The starting design was an antibody Fv that the modelling could not place with confidence anywhere on its target, holo-[acyl-carrier-protein] synthase from Spiroplasma. All structures and changes in binding described here were computed, and none was checked by experiment.

Target: MIKNVGIDIIQNKRIKLSTAFIQKVLSPAEIKQYATFFDKNAQRQFLAGRWAAKEALVKALESKLILNQVTICLKDDNNLHAEGLSLEQNELVHVSISHEREYSVGFAIFSTF

Starting Fv: VH: QVQLVQSGAEVAKPGTSVKLSCKASGYTSTLYIMQWVKQRPGQGLEWIGTIYPNDGYAGYAQKFQGKATLTADKSSKTVYMHLSSLASEDSAVYYCARETIDAEDSMAYWGQGTSVTVSS VL: DIVMTQSHLSMSTSLGDPVSITCKASQDVIFQVAWYQQKPGQSPRRLIYSSKKREIGVPDRFTGSGAGTDFTFTISSVQAEDLAVYYCQQQFYSPYTFGGGTKLEIK

Co-folded model of the target and the binder:
């Protein structure tokens, strides 16, 4: 049963690549992945996508998150998964990220079963 | 357990090229990168570049732009480094190393190294 | 490019003594520093990553610390098998540069 959804969009250029902002938004695992991109547009797109997805999660869960304690990662099923959330045993979250040249969109579904 | 096996030693003439390989065994489905590192005799370690084997996205140190090209064959679990226009300064041991990138705990594995000797 | 400076080219110590090797980055690299051990004739082996995380199978006597620009690698009680060259590497800004290495010698 879907309890809530969240969506967020951000213009990639609005994302600042400061070490302070990166450490606020990205988990340690995500920082490692961010650092493997070789150009700033790819880094900005990655950071913007993770920001938008985490903002979407905040909206879907209707609760504050410590953003850098949440890891969004691609798993073997080729889907993104959010880790580091405090979910009850009957709670489930789905996340997705999409990019356009100038924008990133994050989407989250919060469900119970 | 992952093991990295690199191709055998190369002896080459100046101006020619070589293609080095690095094959993984004990395959996992975790996302990872492969970095390549150069070490000349009696010298330190020097980063050449890194490749994402899943899609071939690669980046290089400026010094190795045009010198090294990284490619991957996903089906054979093999990464290749092509070195072009060989010169005496390219004589070195070349290492490949694998690291996981999307987990809280990272794991790293290093190949045994491939010696390249450019003789005049 | 970020310069990683290891201030000592070599250090001499006695068995059982602690030793610390330092590495200074020319720019803030957060905590994205790894430490490698290379014994004579062998491939490098990563001991520490993310400044302070120990690789699986690495003995407890090896530790790392630091953030920003100043990083330290410590062996709490040096063993004979610790004879090696130790390198730091920053992994935050491409190119992912190595320090020049510090050779540990046992008296």
């Amino acid at each position: 049963m879907i309890k809530n959804v969240g969506i967020d969009i951000i213009q990639n250029k609005r994302i600042k690549l400061s070490t302070a902002f990166i450490q606020k938004v990205l988990s340690p695992a995500e920082i490692k992945q961010y650092a493997t991109f070789f150009d700033k547009n790819a880094q900005r797109q990655f950071l913007a996508g993770r920001w938008a997805a985490k903002e979407a999660l905040v909206k879907a869960l209707e609760s504050k998150l410590i953003l850098n304690q949440v890891t969004i990662c691609l798993k073997d099923d080729n889907n993104l998964h959010a880790e580091g959330l405090s979910l009850e045993q009957n709670e489930l979250v789905h996340v997705s990220i999409s990019h356009e040249r100038e924008y990133s969109v994050g989407f989250a579904i919060f469900s119970t079963f | 357990q992952v093991q990295l096996v690199q191709s055998g030693a190369e002896v080459a003439k100046p101006g020619t090229s070589v293609k080095l390989s690095c094959k993984a065994s004990g395959y996992t489905s975790t996302l990872y990168i492969m970095q390549w590192v150069k070490q000349r005799p009696g010298q330190g370690l020097e980063w050449i570049g890194t490749i994402y084997p899943n899609d071939g996205y690669a980046g290089y140190a400026q010094k190795f732009q045009g010198k090294a090209t990284l490619t991957a064959d996903k089906s054979s679990k093999t990464v290749y480094m092509h070195l072009s226009s060989l010169a005496s300064e390219d004589s070195a041991v070349y290492y490949c190393a694998r690291e996981t990138i999307d987990a809280e705990d990272s794991m790293a594995y290093w190949g045994q190294g491939t010696s390249v000797t450019v003789s005049s | 490019d970020i310069v990683m400076t290891q201030s000592h080219l070599s250090m001499s110590t006695s068995l059982g003594d602690p030793v610390s090797i330092t590495c200074k980055a020319s720019q803030d690299v957060i905590f994205q520093v790894a430490w490698y051990q290379q014994k004579p004739g062998q491939s490098p082996r990563r001991l520490i990553y993310s400044s302070k995380k120990r690789e699986i199978g690495v003995p407890d006597r090896f530790t790392g610390s630091g953030a920003g620009t100043d990083f330290t690698f410590t062996i709490s009680s040096v063993q004979a098998e610790d004879l090696a060259v130790y390198y730091c590497q920053q992994q935050f800004y491409s190119p992912y540069t190595f320090g020049g290495g510090t050779k540990l010698e046992i008296k």

Numbering runs sequentially along each chain. H: and L: mark the heavy and light chains, and unprefixed residues belong to the target. Each candidate was compared with the parent sequence, the best design up to that point.

## Candidate 1

H:Y57H in CDR-H2, together with L:I30V in CDR-L1, ranked lower. Both side chains became smaller, but neither design had a reliable placement from which to read a cause.

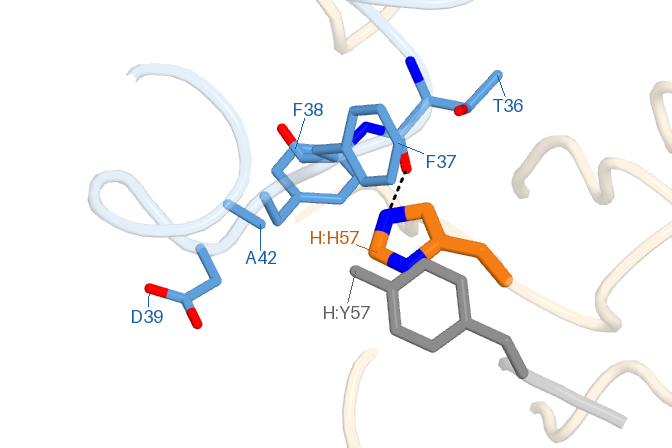
H:Y57H near Thr36, Phe37 and Phe38, with the old side chain gray, the new one orange and target residues blue. Here and below, any dashes link polar atoms that lie close in one sampled model; the description keeps to bonds found in a majority of the models.

## Candidate 2

H:T50W in CDR-H2 was disfavored by the calculation. A large indole replaced a small hydroxyl-bearing group, and the binding mode remained unresolved.

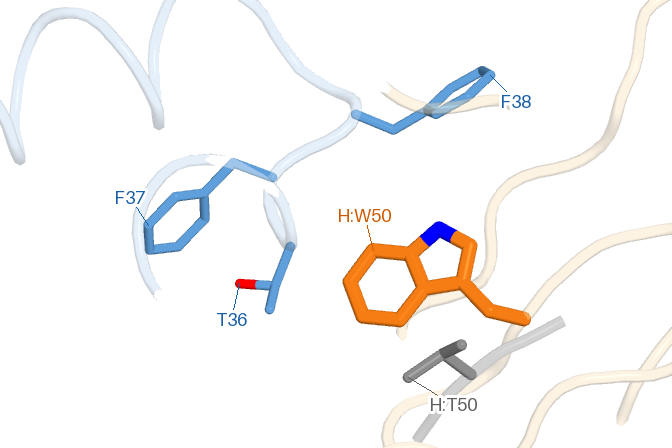
H:T50W beside Thr36, Phe37 and Phe38.

## Candidate 3

H:Y57T underperformed in silico. Again the CDR-H2 tyrosine was lost, this time alone, and no dependable contacts were available to explain the result.

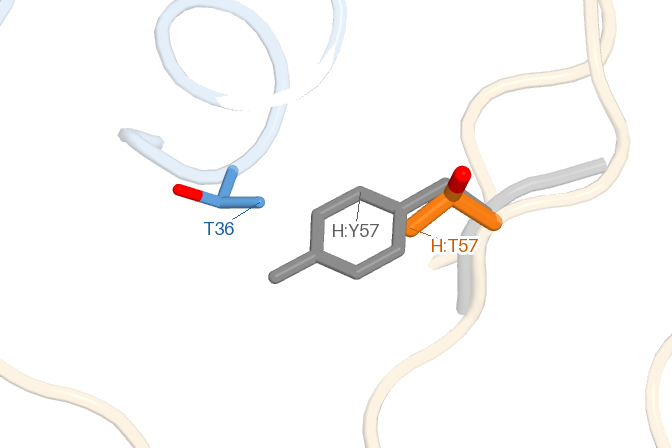
H:Y57T near Thr36, with the old binder laid onto the new pose.

## Candidate 4

H:S106P in CDR-H3 was expected to hurt. Proline restricts the backbone, but with the placement still uncertain, its structural effect could not be judged.

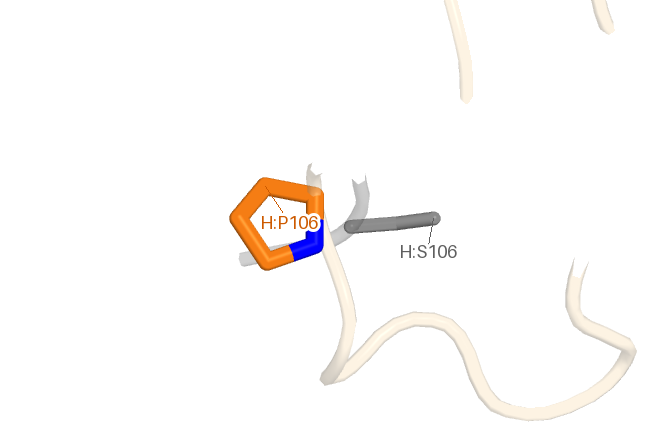
H:S106P, with the old binder laid onto the new pose and no target residue close enough to draw.

## Candidate 5

H:S106Y ranked lower. An aromatic ring at this CDR-H3 position also left the Fv without a defined site, and the starting design remained the parent sequence.

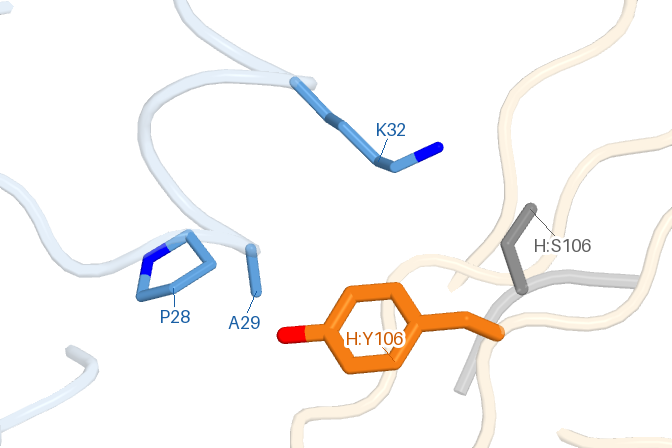
H:S106Y near Pro28, Ala29 and Lys32.

## Candidate 6

L:Y96W in CDR-L3 was predicted to improve binding greatly and was carried forward. The Fv now had a credible pose, with L:Trp96 against Thr36 and Phe38, where a target helix gives way to a loop. The broader indole probably supplied enough nonpolar surface to anchor it.

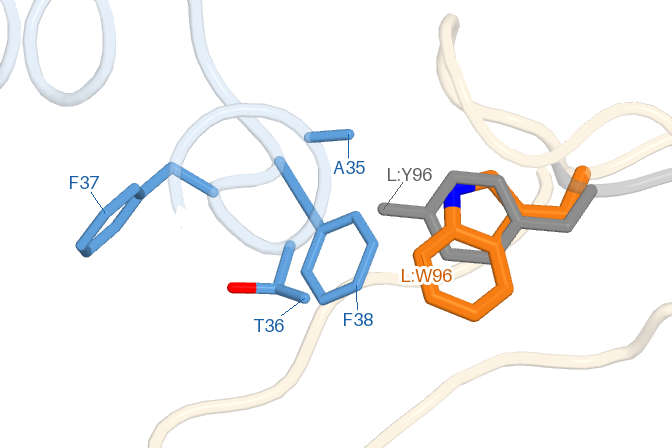
L:Y96W beside Ala35, Thr36, Phe37 and Phe38.

## Candidate 7

L:I30Y was strongly disfavored. In CDR-L1, L:Ile30 had rested against the helix residues Thr19 and Gln23. With tyrosine the placement became uncertain again, suggesting that the ring was too large for this spot.

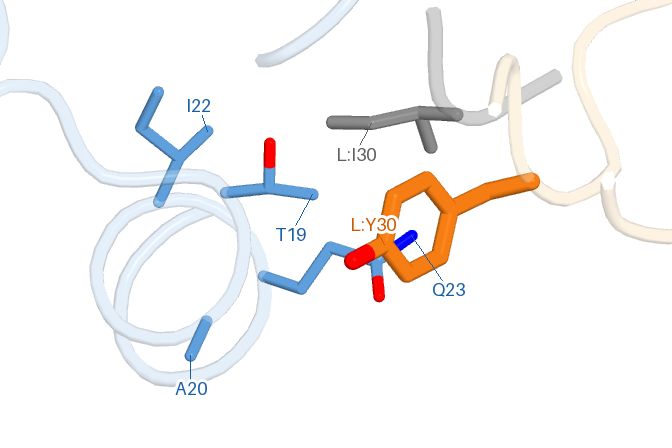
L:I30Y near Thr19, Ile22 and Gln23.

## Candidate 8

H:G59A in CDR-H2 underperformed. Alanine met Phe38 more fully than glycine had, but H:Trp47 lost that ring, and H:Tyr52 lost its packing and hydrogen bond with Thr36. The added methyl may have displaced more than it contributed.

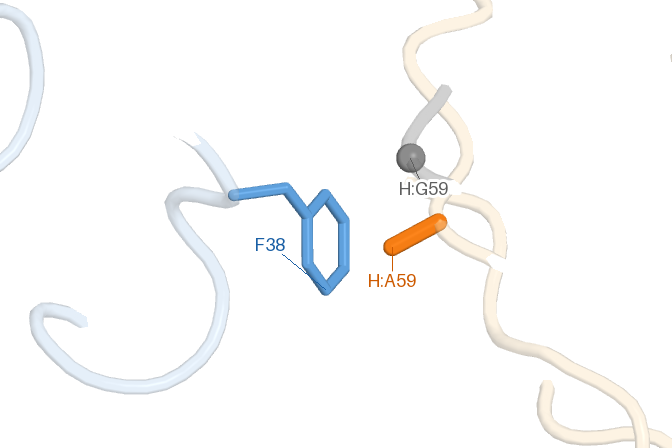
H:G59A next to Phe38.

## Candidate 9

H:E104H in CDR-H3 outperformed the parent sequence in silico and replaced it. Neither residue held a lasting target contact, but the pose shifted. H:Leu31 reached Lys75, H:Asp102 formed a salt bridge with it, and the H:Ala103 backbone hydrogen-bonded to Glu83. Meanwhile H:Tyr52 left Thr36, and H:Tyr57 stopped packing against Phe38. Removing a negative charge may have eased this acidic loop's approach to Glu83.

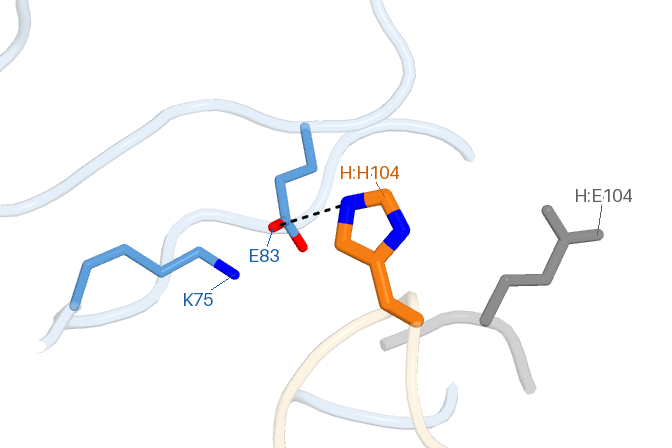
H:E104H near Lys75 and Glu83, with the old binder laid onto the new pose.

## Candidate 10

L:D28G with L:S94D was predicted to impair binding severely. L:Asp28 in CDR-L1 had hydrogen-bonded to Thr19, while L:Ser94 in CDR-L3 had bonded to the backbone of Ala35 and Thr36 and lain against Phe38. The candidate had no reliable pose. Aspartate is a poor partner for backbone carbonyls, although either replacement could have been responsible.

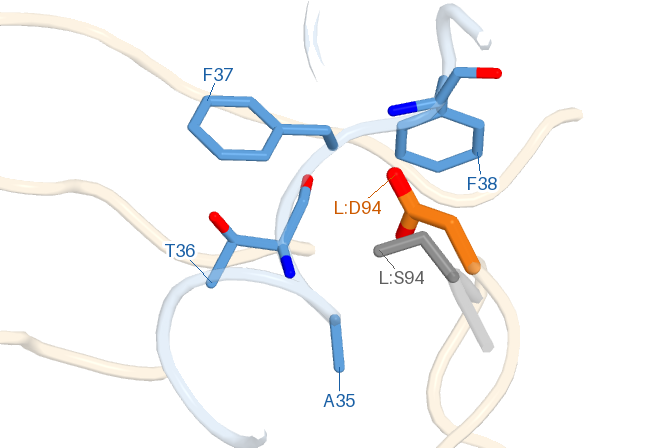
L:S94D near Ala35, Thr36 and Phe38, with the variant laid onto the earlier design's pose.

## Candidate 11

H:Y57T combined with L:P95A in CDR-L3 ranked far lower. H:Tyr57 had lain against Phe37 and hydrogen-bonded to the Phe38 backbone, whereas threonine only grazed Phe38. L:Ala95 lost the proline's contact with that residue. Both changes uncovered the target's aromatic loop, a plausible shared cause, and the H:Ala103 bond to Glu83 also disappeared.

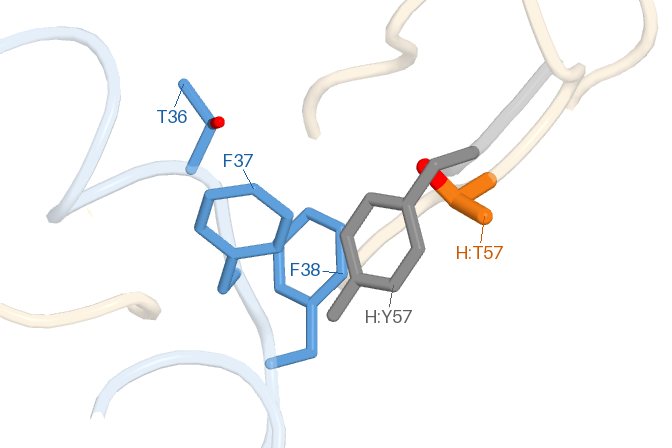
H:Y57T beside Thr36, Phe37 and Phe38.

## Candidate 12

H:A58I in CDR-H2 was expected to hurt considerably. Neither side chain engaged the target consistently, and new packing appeared elsewhere, from H:Tyr52 to Gln33 and from H:Ile101 to Lys32. The contacts did not explain the decline.

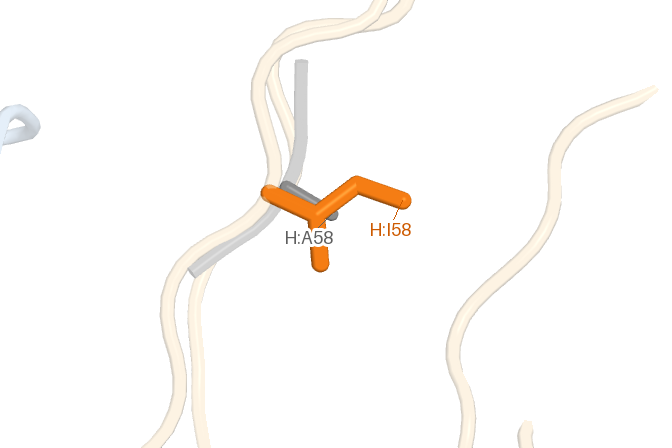
H:A58I, with no target residue close enough to draw.

## Candidate 13

H:I101L in CDR-H3, paired with L:I30P, was favored by the calculation, and both were kept. Leucine preserved the contact with Gln33, and proline stayed against Thr19 and Gln23 while releasing Ile31. H:Ser29 gained a backbone-to-backbone hydrogen bond with Asp76, whereas L:Asp28 lost its bond to Thr19 and L:Pro95 left Phe38. The fit may have adjusted as a whole, and neither replacement could be credited alone.

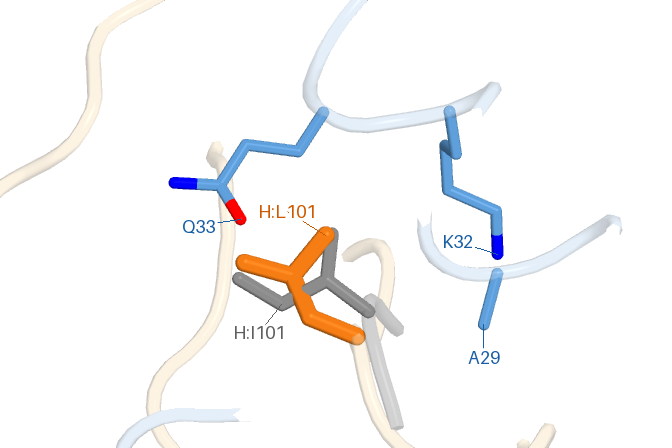
H:I101L near Ala29, Lys32 and Gln33.

## Candidate 14

H:Y57S ranked lower. Serine retained neither the tyrosine's packing against Phe37 nor its hydrogen bond to the Phe38 backbone. As with threonine, a hydroxyl on a short side chain apparently could not substitute for the ring's reach and surface.

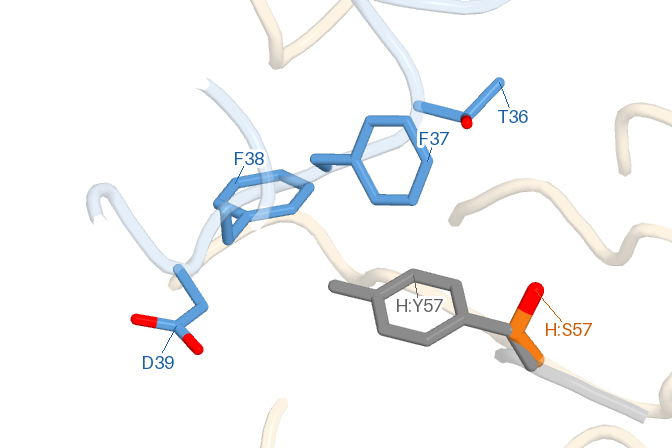
H:Y57S near Thr36, Phe37 and Phe38.

## Candidate 15

H:S29A and H:L31I, both in CDR-H1, together underperformed. H:Ser29 had shared a backbone hydrogen bond with Asp76, and H:Leu31 had lain along Leu74, Lys75 and Asp76. Neither new residue maintained contact, though H:Tyr32 picked up Leu74 and Lys75. CDR-L3 also lost hydrogen bonds to Ala35. The pair seemed to disturb how CDR-H1 met the target strand.

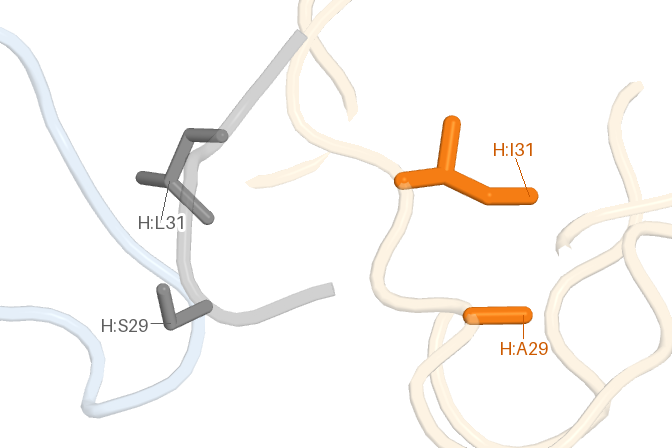
H:L31I and H:S29A, with the old binder laid onto the new pose and no target residue close enough to draw.

## Candidate 16

H:N54R in CDR-H2 was predicted to improve binding and entered the parent sequence. Asparagine had only brushed Leu74 and Asn78, while arginine lay against the first and hydrogen-bonded to the second. Its long aliphatic stem and polar tip plausibly suited this mixed surface. H:Tyr27 and H:Thr30 gained contacts nearby and H:Tyr52 regained Thr36, although some others, including H:Trp47 with Phe38, were lost.

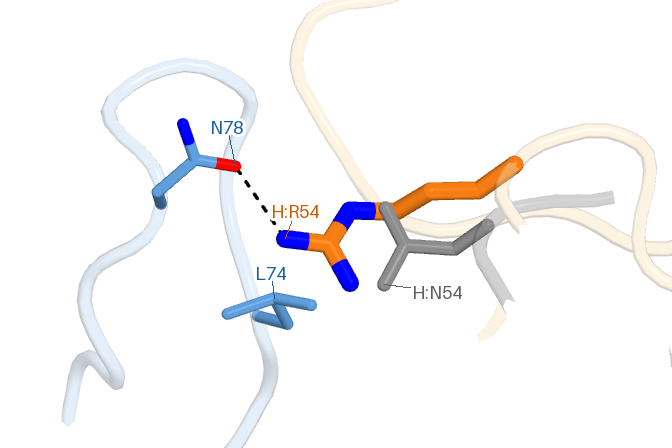
H:N54R beside Leu74 and Asn78.

## Candidate 17

H:A103P in CDR-H3 was heavily disfavored. Alanine had touched Thr71 and Glu83 and hydrogen-bonded to the latter through its backbone. Proline touched Ala29 and Thr71 but lost Glu83, probably because it has no amide hydrogen to donate. The contacts of CDR-H1 with Asp76 were also rearranged.

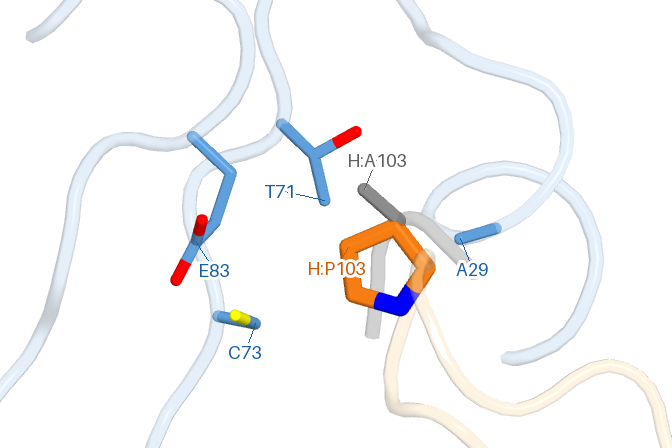
H:A103P near Ala29, Thr71 and Glu83.

## Candidate 18

H:S106F ranked far lower. Serine had made no persistent contact, and phenylalanine merely skimmed Ala29 and Lys32. Some packing was gained elsewhere, but CDR-H1 lost hydrogen bonds to Leu74 and Asp76. Given the earlier proline and tyrosine results, serine may have helped maintain the shape of CDR-H3.

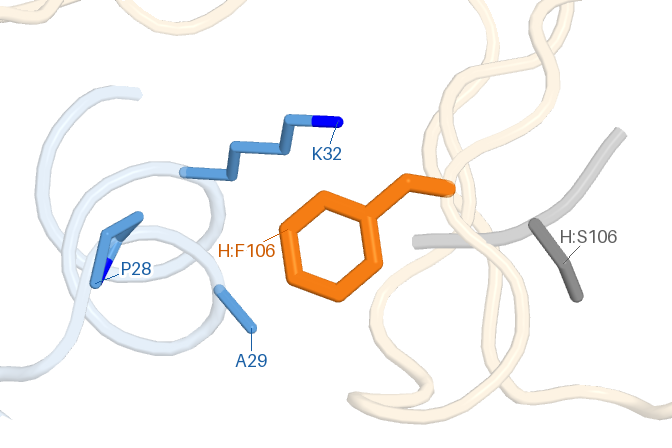
H:S106F near Pro28, Ala29 and Lys32.

## The resulting design

Candidate 16 was the best overall, carrying H:N54R, H:I101L, H:E104H, L:I30P and L:Y96W. It ranked far above the starting design, and its interface was modelled with confidence.

Final Fv: VH: QVQLVQSGAEVAKPGTSVKLSCKASGYTSTLYIMQWVKQRPGQGLEWIGTIYPRDGYAGYAQKFQGKATLTADKSSKTVYMHLSSLASEDSAVYYCARETLDAHDSMAYWGQGTSVTVSS VL: DIVMTQSHLSMSTSLGDPVSITCKASQDVPFQVAWYQQKPGQSPRRLIYSSKKREIGVPDRFTGSGAGTDFTFTISSVQAEDLAVYYCQQQFYSPWTFGGGTKLEIK

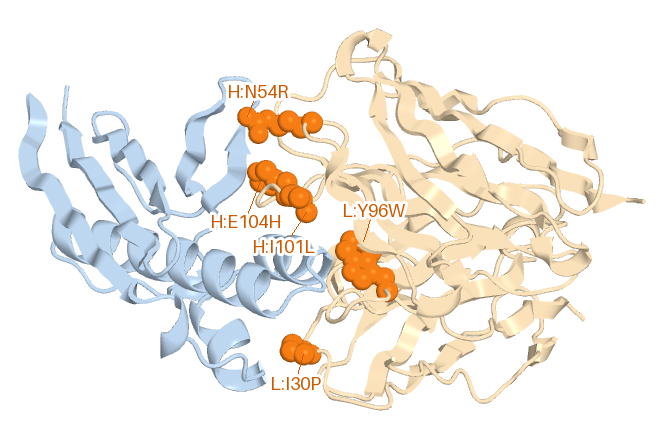
The final complex, with the target pale blue, the binder pale orange and side chains that differ from the start as orange spheres.

The predictions favored a binder spanning the target's helical face, its Phe37–Phe38 loop and the strands around Leu74 and Glu83. On the helices, L:Trp96 provided a broad aromatic surface against Lys32 and Thr36, and H:Glu99 and H:Asp105 formed salt bridges with Lys32. Aliphatic H:Leu101 covered Lys32 and Gln33, while compact L:Pro30 and aromatic L:Phe92 lay around Thr19. In CDR-H2, tyrosines served Thr36 and Phe37, with H:Tyr57 preferred to the shorter side chains tried.

Along the strands, the models favored the long, hydrogen-bonding H:Arg54 at Leu74 and Asn78, CDR-H1 backbone pairing with Leu74 and Asp76, an available backbone amide at H:Ala103, and histidine over glutamate at H:104. Like charges remained between H:Asp102 and Glu83 and between L:Arg46 and Lys32, and neither was tested.

The calculations argued against added bulk at L:30, H:58, H:59 and H:106, against proline at H:103, and against trimming the side chains that covered the target's aromatic loop.